The target was a MarR family transcriptional regulator from Actinomadura, possibly a single domain of the protein. Its binding site combined a helical face, where acidic and nonpolar side chains lie together, with loops from both ends of the chain.

Target sequence: MSEQRADVQGLSDVDLIVYEAVATLGQDGSAAEADRLRDMTDLPEEDVWQALNHLVQANHVHATDHGYTLGPHDWSVWQ

The starting design was a 73-residue helical minibinder rich in lysine and arginine: LSKRIIRRVKRAIKRSPNKRAKRRLKKLLKKNKNKSPKSFIKKLKKKIKKYRKSDPALALILLRVLRVVIKLQ

A model of the two together, with the target as the first chain:
Amino acid sequence: MSEQRADVQGLSDVDLIVYEAVATLGQDGSAAEADRLRDMTDLPEEDVWQALNHLVQANHVHATDHGYTLGPHDWSVWQ
Amino acid sequence: LSKRIIRRVKRAIKRSPNKRAKRRLKKLLKKNKNKSPKSFIKKLKKKIKKYRKSDPALALILLRVLRVVIKLQ
């Protein structure tokens, strides 16, 4: 089942805030570029890059030529 | 909900980069402030499942709020 691959438990609050920003920009039709993510979240560049790395490694976000897009988001709430 | 839980949830909502999601969460909190933490947790879980595919930005702020309530209950 696809839901077993969605694991957000290891994400920090900062990771989740950046993840929210990617999801928000994706709804707006805009590419989620790192500069836009920093402005939207009001986070230091280092924190945004670290969060994006965590999100990409977890397959929650995909890096593309135009910025970042959502990966699968069929995660479950198992707590 | 206790005053501590309400304060911490408000802080998590304030940090959201999504104005529409913030408004939705503020309204949800106001409607549920007199509920037990267990009841609020059940509602949050149900809404996350409802929105994770169709409105992932909303589902993610709901998840951040859920984590706060679970930690403090």

Binder helix 4 ran across the site, setting P56, A57, L60 and L63 against largely nonpolar surface and pairing R64 and R67 with target E20 and D13. Helix 3 met the target's C-terminal loop around W75. Binder R15, ending helix 1, and the loop from S16 to N18 covered the region around target I17, E20, T24 and M40.

All structures and effects described here were computed by structure prediction, and none was measured. Each mutant was compared with the parent sequence, meaning the best design up to that point.

R15P/R52K/L60Y made the modelled interaction much weaker. In the parent sequence, binder R15 and R52 hydrogen-bonded to the backbone of target T41 and W75 respectively, while L60 sat among target Y19, E20 and W75. The mutant could not be placed reliably, so its contacts are unknown. Proline cannot supply arginine's hydrogen bond, and tyrosine may have crowded the leucine's site.

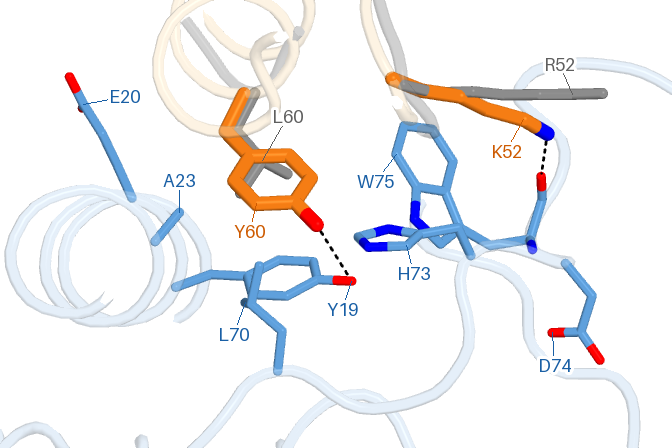
Binder L60Y and R52K near target Y19, E20, D74 and W75, with old side chains in gray, new ones in orange and target residues in blue. In every panel, a dashed line is a polar contact in that particular model; a bond that most other predictions lack is treated as absent in the text.

K53N/D55H/P56D gave a predicted loss. At the junction of binder helices 3 and 4, N53 gave up the salt bridge to target D74, and H55 lost the hydrogen bond to target Q27. D56 formed a hydrogen bond to target H73, but neither it nor binder A57 still rested on target A23. The new polar contact apparently did not repay these losses.

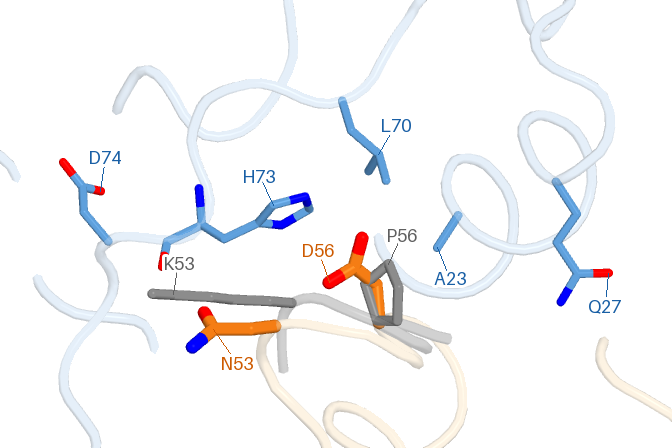
Binder P56D and K53N with target A23, Q27, L70, H73 and D74.

With S16D/I48L/I70V, the predicted loss was large. Binder S16 had hydrogen-bonded to target E20, I48 had lain against target W75 and V77, and I70 had no stable partner. No dependable pose emerged for the mutant. An aspartate beside target E20 would bring like charges together, a plausible cause, although the altered branching at binder position 48 may also have mattered.

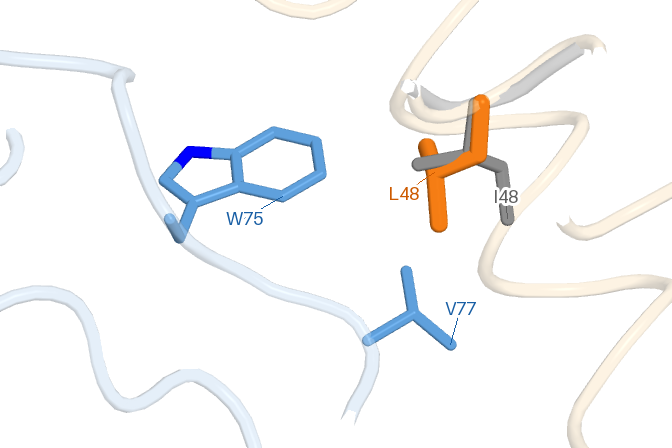
Binder I48L laid onto the parent's pose, beside target W75 and V77.

K42Y/K46V/I70E made the modelled interaction stronger. Binder positions 42 and 46 in helix 3 and position 70 in helix 4 had no persistent contact with the target before or after, so the contacts do not explain the gain. All three substitutions were carried forward into the new parent sequence.

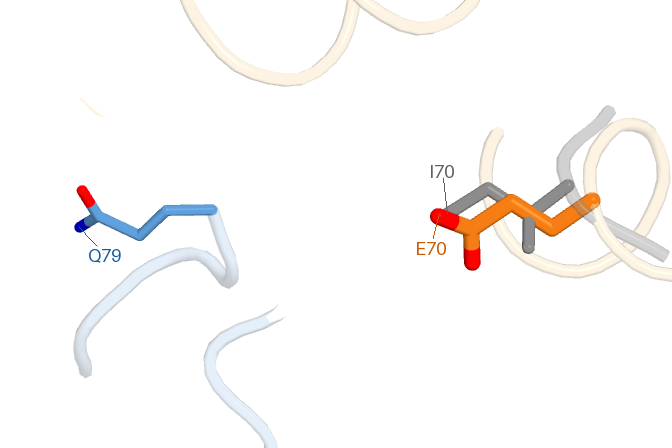
Binder I70E shown with target Q79.

R15M/R52M/L63F weakened the modelled interaction. The methionines kept the arginines' packing but lost their side-chain hydrogen bonds to the target backbone, at T41 for binder position 15 and at D74 and W75 for position 52. F63 added target Q9 and V77 to the leucine's partners, while binder I48 slipped off target W75 and R67 off target L16. This suggests that the arginines' polar tips contributed something a nonpolar chain could not.

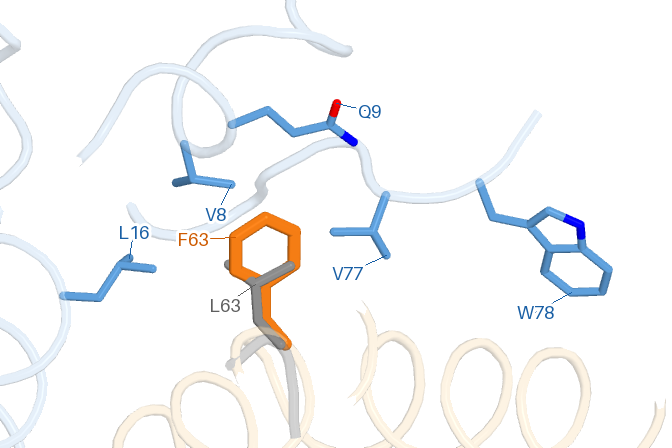
Binder L63F among target V8, Q9, L16, V77 and W78.

I48V/P56M/R67Y brought a large predicted loss. Binder R67 had formed a salt bridge with target D13 and hydrogen bonds to the backbone of V8 and L11, whereas tyrosine kept only the packing on target L16. The shorter V48 no longer reached target V77. M56 extended to target W75, but that extra contact seems to have been a poor exchange for the arginine's polar network and the isoleucine's reach.

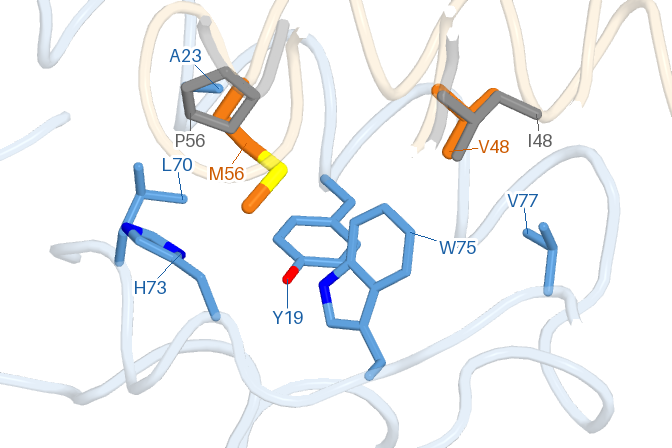
Binder P56M and I48V with target A23, L70, H73, W75 and V77.

The modelled interaction of R15S/P56D/L63K was far weaker than the parent's. Binder S15 only grazed target I17 and lost the bond to T41. D56 again hydrogen-bonded to target H73 while it and binder A57 left target A23. K63 traded target L16 for Q9, placing a charge beside the nonpolar V8. Each substitution removed some hydrophobic contact, which may account for the result.

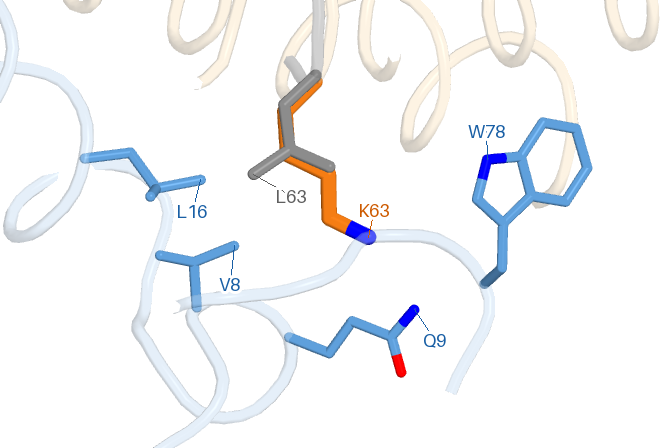
Binder L63K beside target V8, Q9, L16 and W78.

P17Y/K53S/L63E produced a large predicted loss. In the binder loop, Y17 kept the proline's partners and added target T41, but neighbouring N18 lost its hydrogen bond and packing with target T24. S53 made only glancing contact with target H73 and D74. E63 still lay against target V8 and L16, where a carboxylate would probably shed water without finding a compensating partner.

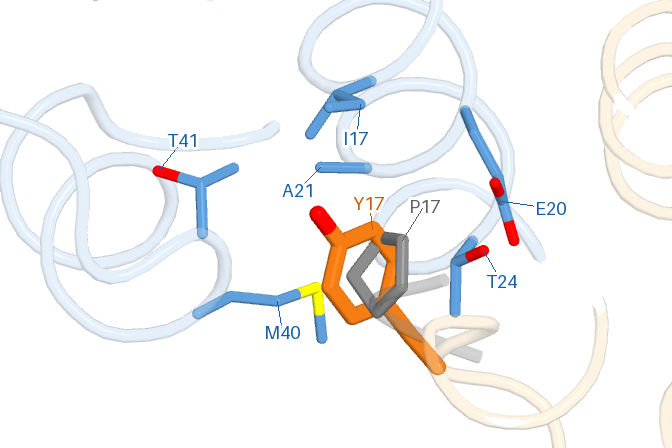
Binder P17Y with target E20, A21, T24, M40 and T41.

I48V/A57E/R67Q left the modelled interaction much weaker. The mutant's placement was too uncertain to read contacts from. In the parent sequence, the small binder A57 fitted against target A23, so glutamate may have added unwelcome bulk and charge near target E20. Glutamine at binder position 67 could not reproduce the salt bridge to target D13, and V48 offered less surface to target W75 and V77.

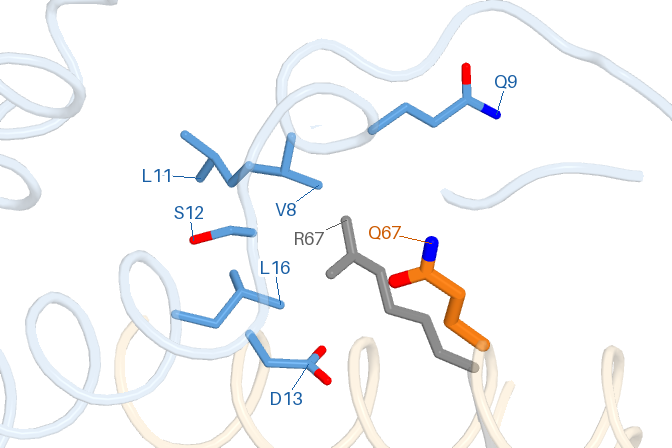
Binder R67Q laid onto the parent's pose, near target V8, L11, D13 and L16.

For R52H/P56L/L60W, the predicted loss was again large. Binder R52 had held the backbone of the target's C-terminal loop, P56 had nestled against target A23, L70 and H73, and L60 had lain between target Y19, E20 and W75. No trustworthy arrangement was found for the mutant. Enlarging side chains on successive turns of helix 4 may have overfilled this region, and histidine lacks arginine's reach.

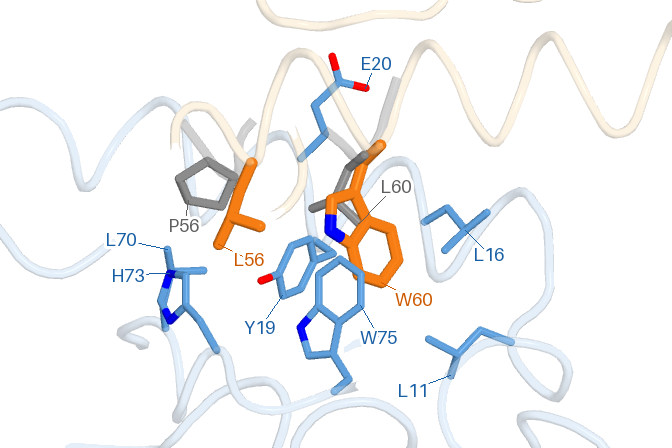
Binder L60W and P56L with target Y19, E20, L70, H73 and W75.

P17E/P56Y/R64Y weakened the modelled interaction sharply. With no reliable pose, only the parent's contacts offer clues. Binder R64 had laid its aliphatic stem on target L16 and I17 and paired its charge with E20, a combination that tyrosine cannot provide. E17 put an acid where the proline had touched that same glutamate, so both changes probably worsened the charge match, while Y56 added considerable bulk.

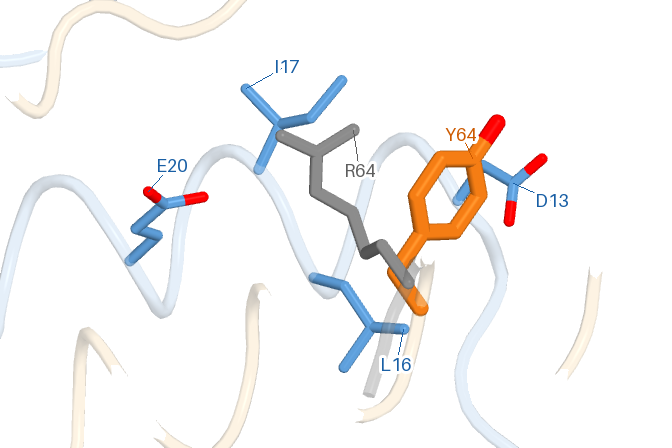
Binder R64Y laid onto the parent's pose, with target D13, L16, I17 and E20.

P17Y/R52H/P56Y resulted in a large predicted loss. Both tyrosines found new partners: binder Y17 reached target T24 and T41, and Y56 hydrogen-bonded to target Y19 and W75. Binder K71 also gained a salt bridge to target D13. However, binder N18 lost target T24, position 56 lost target A23, and H52 and K53 no longer packed against target D74. The rings may have made their contacts at the expense of the original fit.

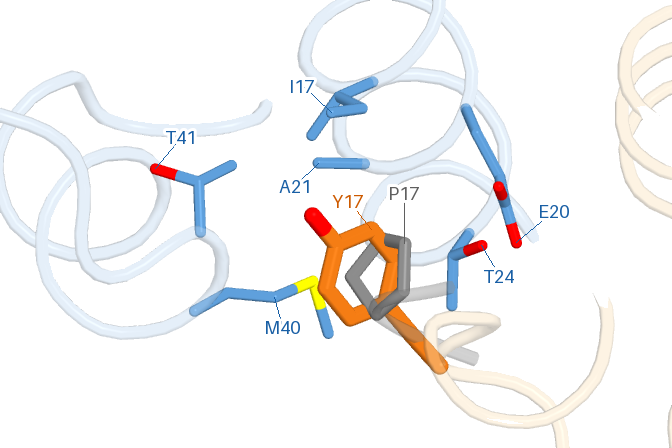
Binder P17Y beside target I17, E20, T24, M40 and T41.

N18S/R52K/L63F led to a predicted loss. Binder S18 scarcely reached target T24 and lost the asparagine's hydrogen bond. K52 preserved most of the arginine's contacts, though not the bond to the backbone of target D74. F63 spread onto target Q9, W75 and V77, while binder P56 left target A23. As in the earlier F63 mutant, binder R67 came off target L16, hinting that the ring disturbed nearby packing.

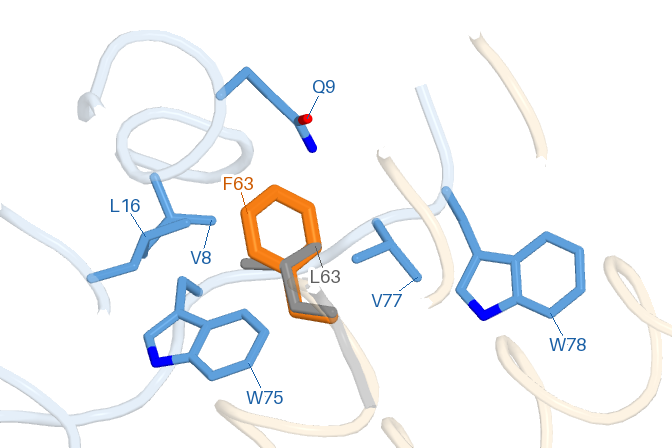
Binder L63F with target V8, Q9, L16, W75 and V77.

With A57T/I61R/R64F, the modelled interaction became far weaker. Binder F64 stayed on target L16 and I17 but gave up the salt bridge to E20, which binder R61 took over. T57 touched target T24 instead of A23. Elsewhere, binder R15 lost target I17 and T41, and P17 lost target A21. Relocating the positive charge was not enough in this combination, perhaps because the larger side chains displaced helix 1 and its loop.

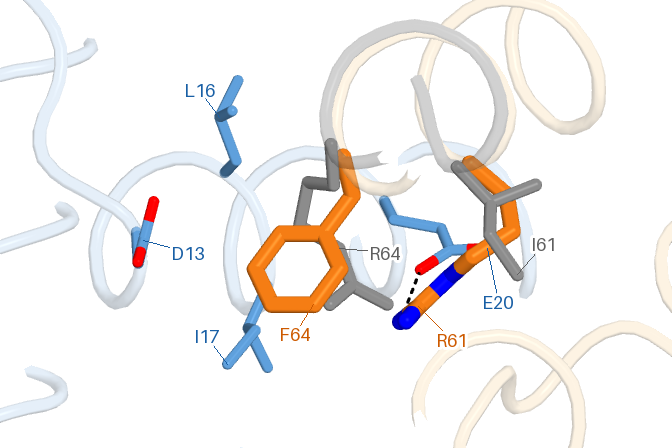
Binder R64F and I61R with target D13, L16, I17 and E20.

K10R/I61L/L66M gave a predicted gain. In helix 4, binder M66 reached target V77, where leucine had made no lasting contact. R10 in helix 1 had no regular target partner, and L61, like the isoleucine before it, only brushed target E20. The longer, flexible methionine is a plausible source of the gain, but it was not tested alone. All three substitutions joined the parent sequence.

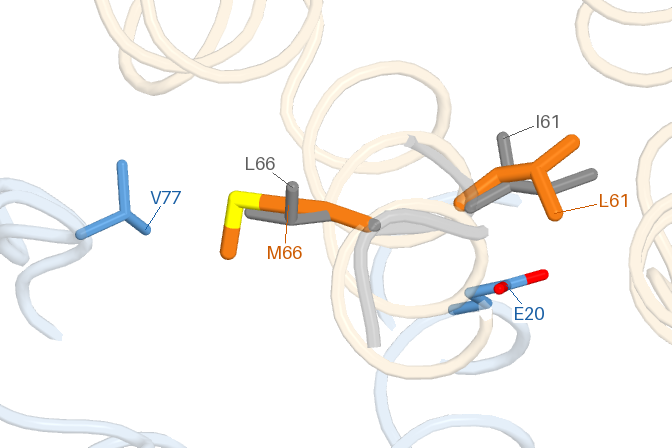
Binder L66M and I61L with target V77 and E20.

P17Y/I48W/L60N caused a large predicted loss. Binder I48 and L60 had both pressed against target W75, and P17 against target E20, A21 and M40. The mutant had no convincing pose. Asparagine would put a polar amide in the hydrophobic middle of the interface, and the aromatic rings at binder positions 17 and 48 may have been too large.

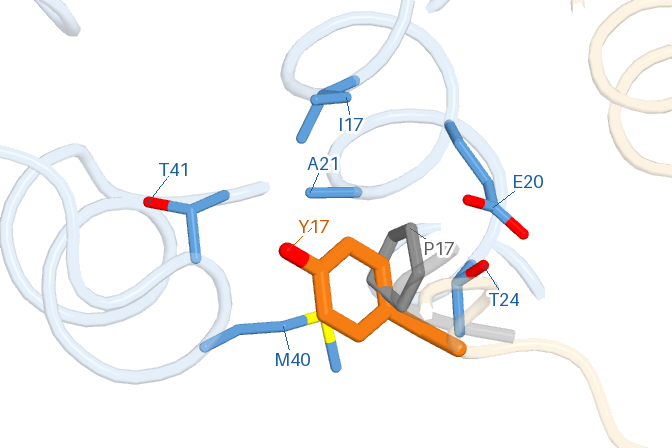
Binder P17Y near target I17, E20, A21 and M40.

P17Y/K53Y/P56V made the modelled interaction much weaker. Binder Y17 hydrogen-bonded to the backbone of target M40 but left E20 and A21, and binder N18 once more lost target T24. Y53 kept the contact with target D74, and V56 added target W75 to the proline's partners. Binder Y42, which by now touched target W78 in the parent sequence, lost that contact. The disturbed loop is a likely contributor, though the substitutions were not separated.

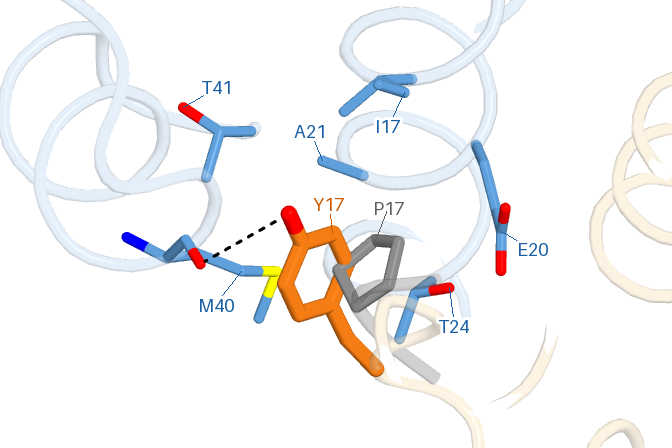
Binder P17Y with target E20, A21, T24, M40 and T41.

The best design overall combined K42Y/K46V/I70E with K10R/I61L/L66M. Its modelled interaction was stronger than that of the starting design, and its interface was predicted with confidence.

Final sequence: LSKRIIRRVRRAIKRSPNKRAKRRLKKLLKKNKNKSPKSFIYKLKVKIKKYRKSDPALALLLLRVMRVVEKLQ

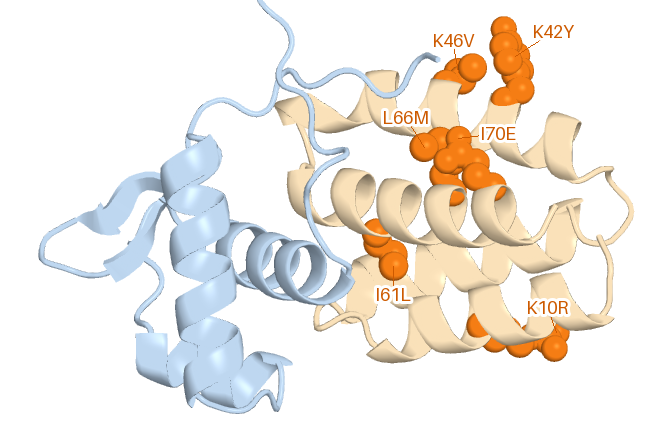
The final complex, with the target in pale blue, the binder in pale orange and side chains that differ from the start as orange spheres.

The predictions favored a binder with compact nonpolar side chains at the centre of the site: P56 and A57 against target A23, L60 and I48 around target W75, and L63 on target V8 and L16. Around these they favored arginines, with binder R64 and R67 pairing with target E20 and D13, and R15 and R52 bonding to the target backbone. Binder K53 lay against target D74, and the loop was best served by P17 between the hydrogen-bonding S16 and N18. Because substitutions always came in groups, these preferences for single positions remain inferences.

The changes to avoid, on the same evidence, were aromatic rings at binder positions 17, 56, 60 and 63, charged or polar groups at the nonpolar positions, and removal of the interface arginines, even when new contacts appeared. The predicted gains came from leaving that core intact and changing residues outside it, with binder M66 and Y42 ending up against target V77 and W78 at the rim.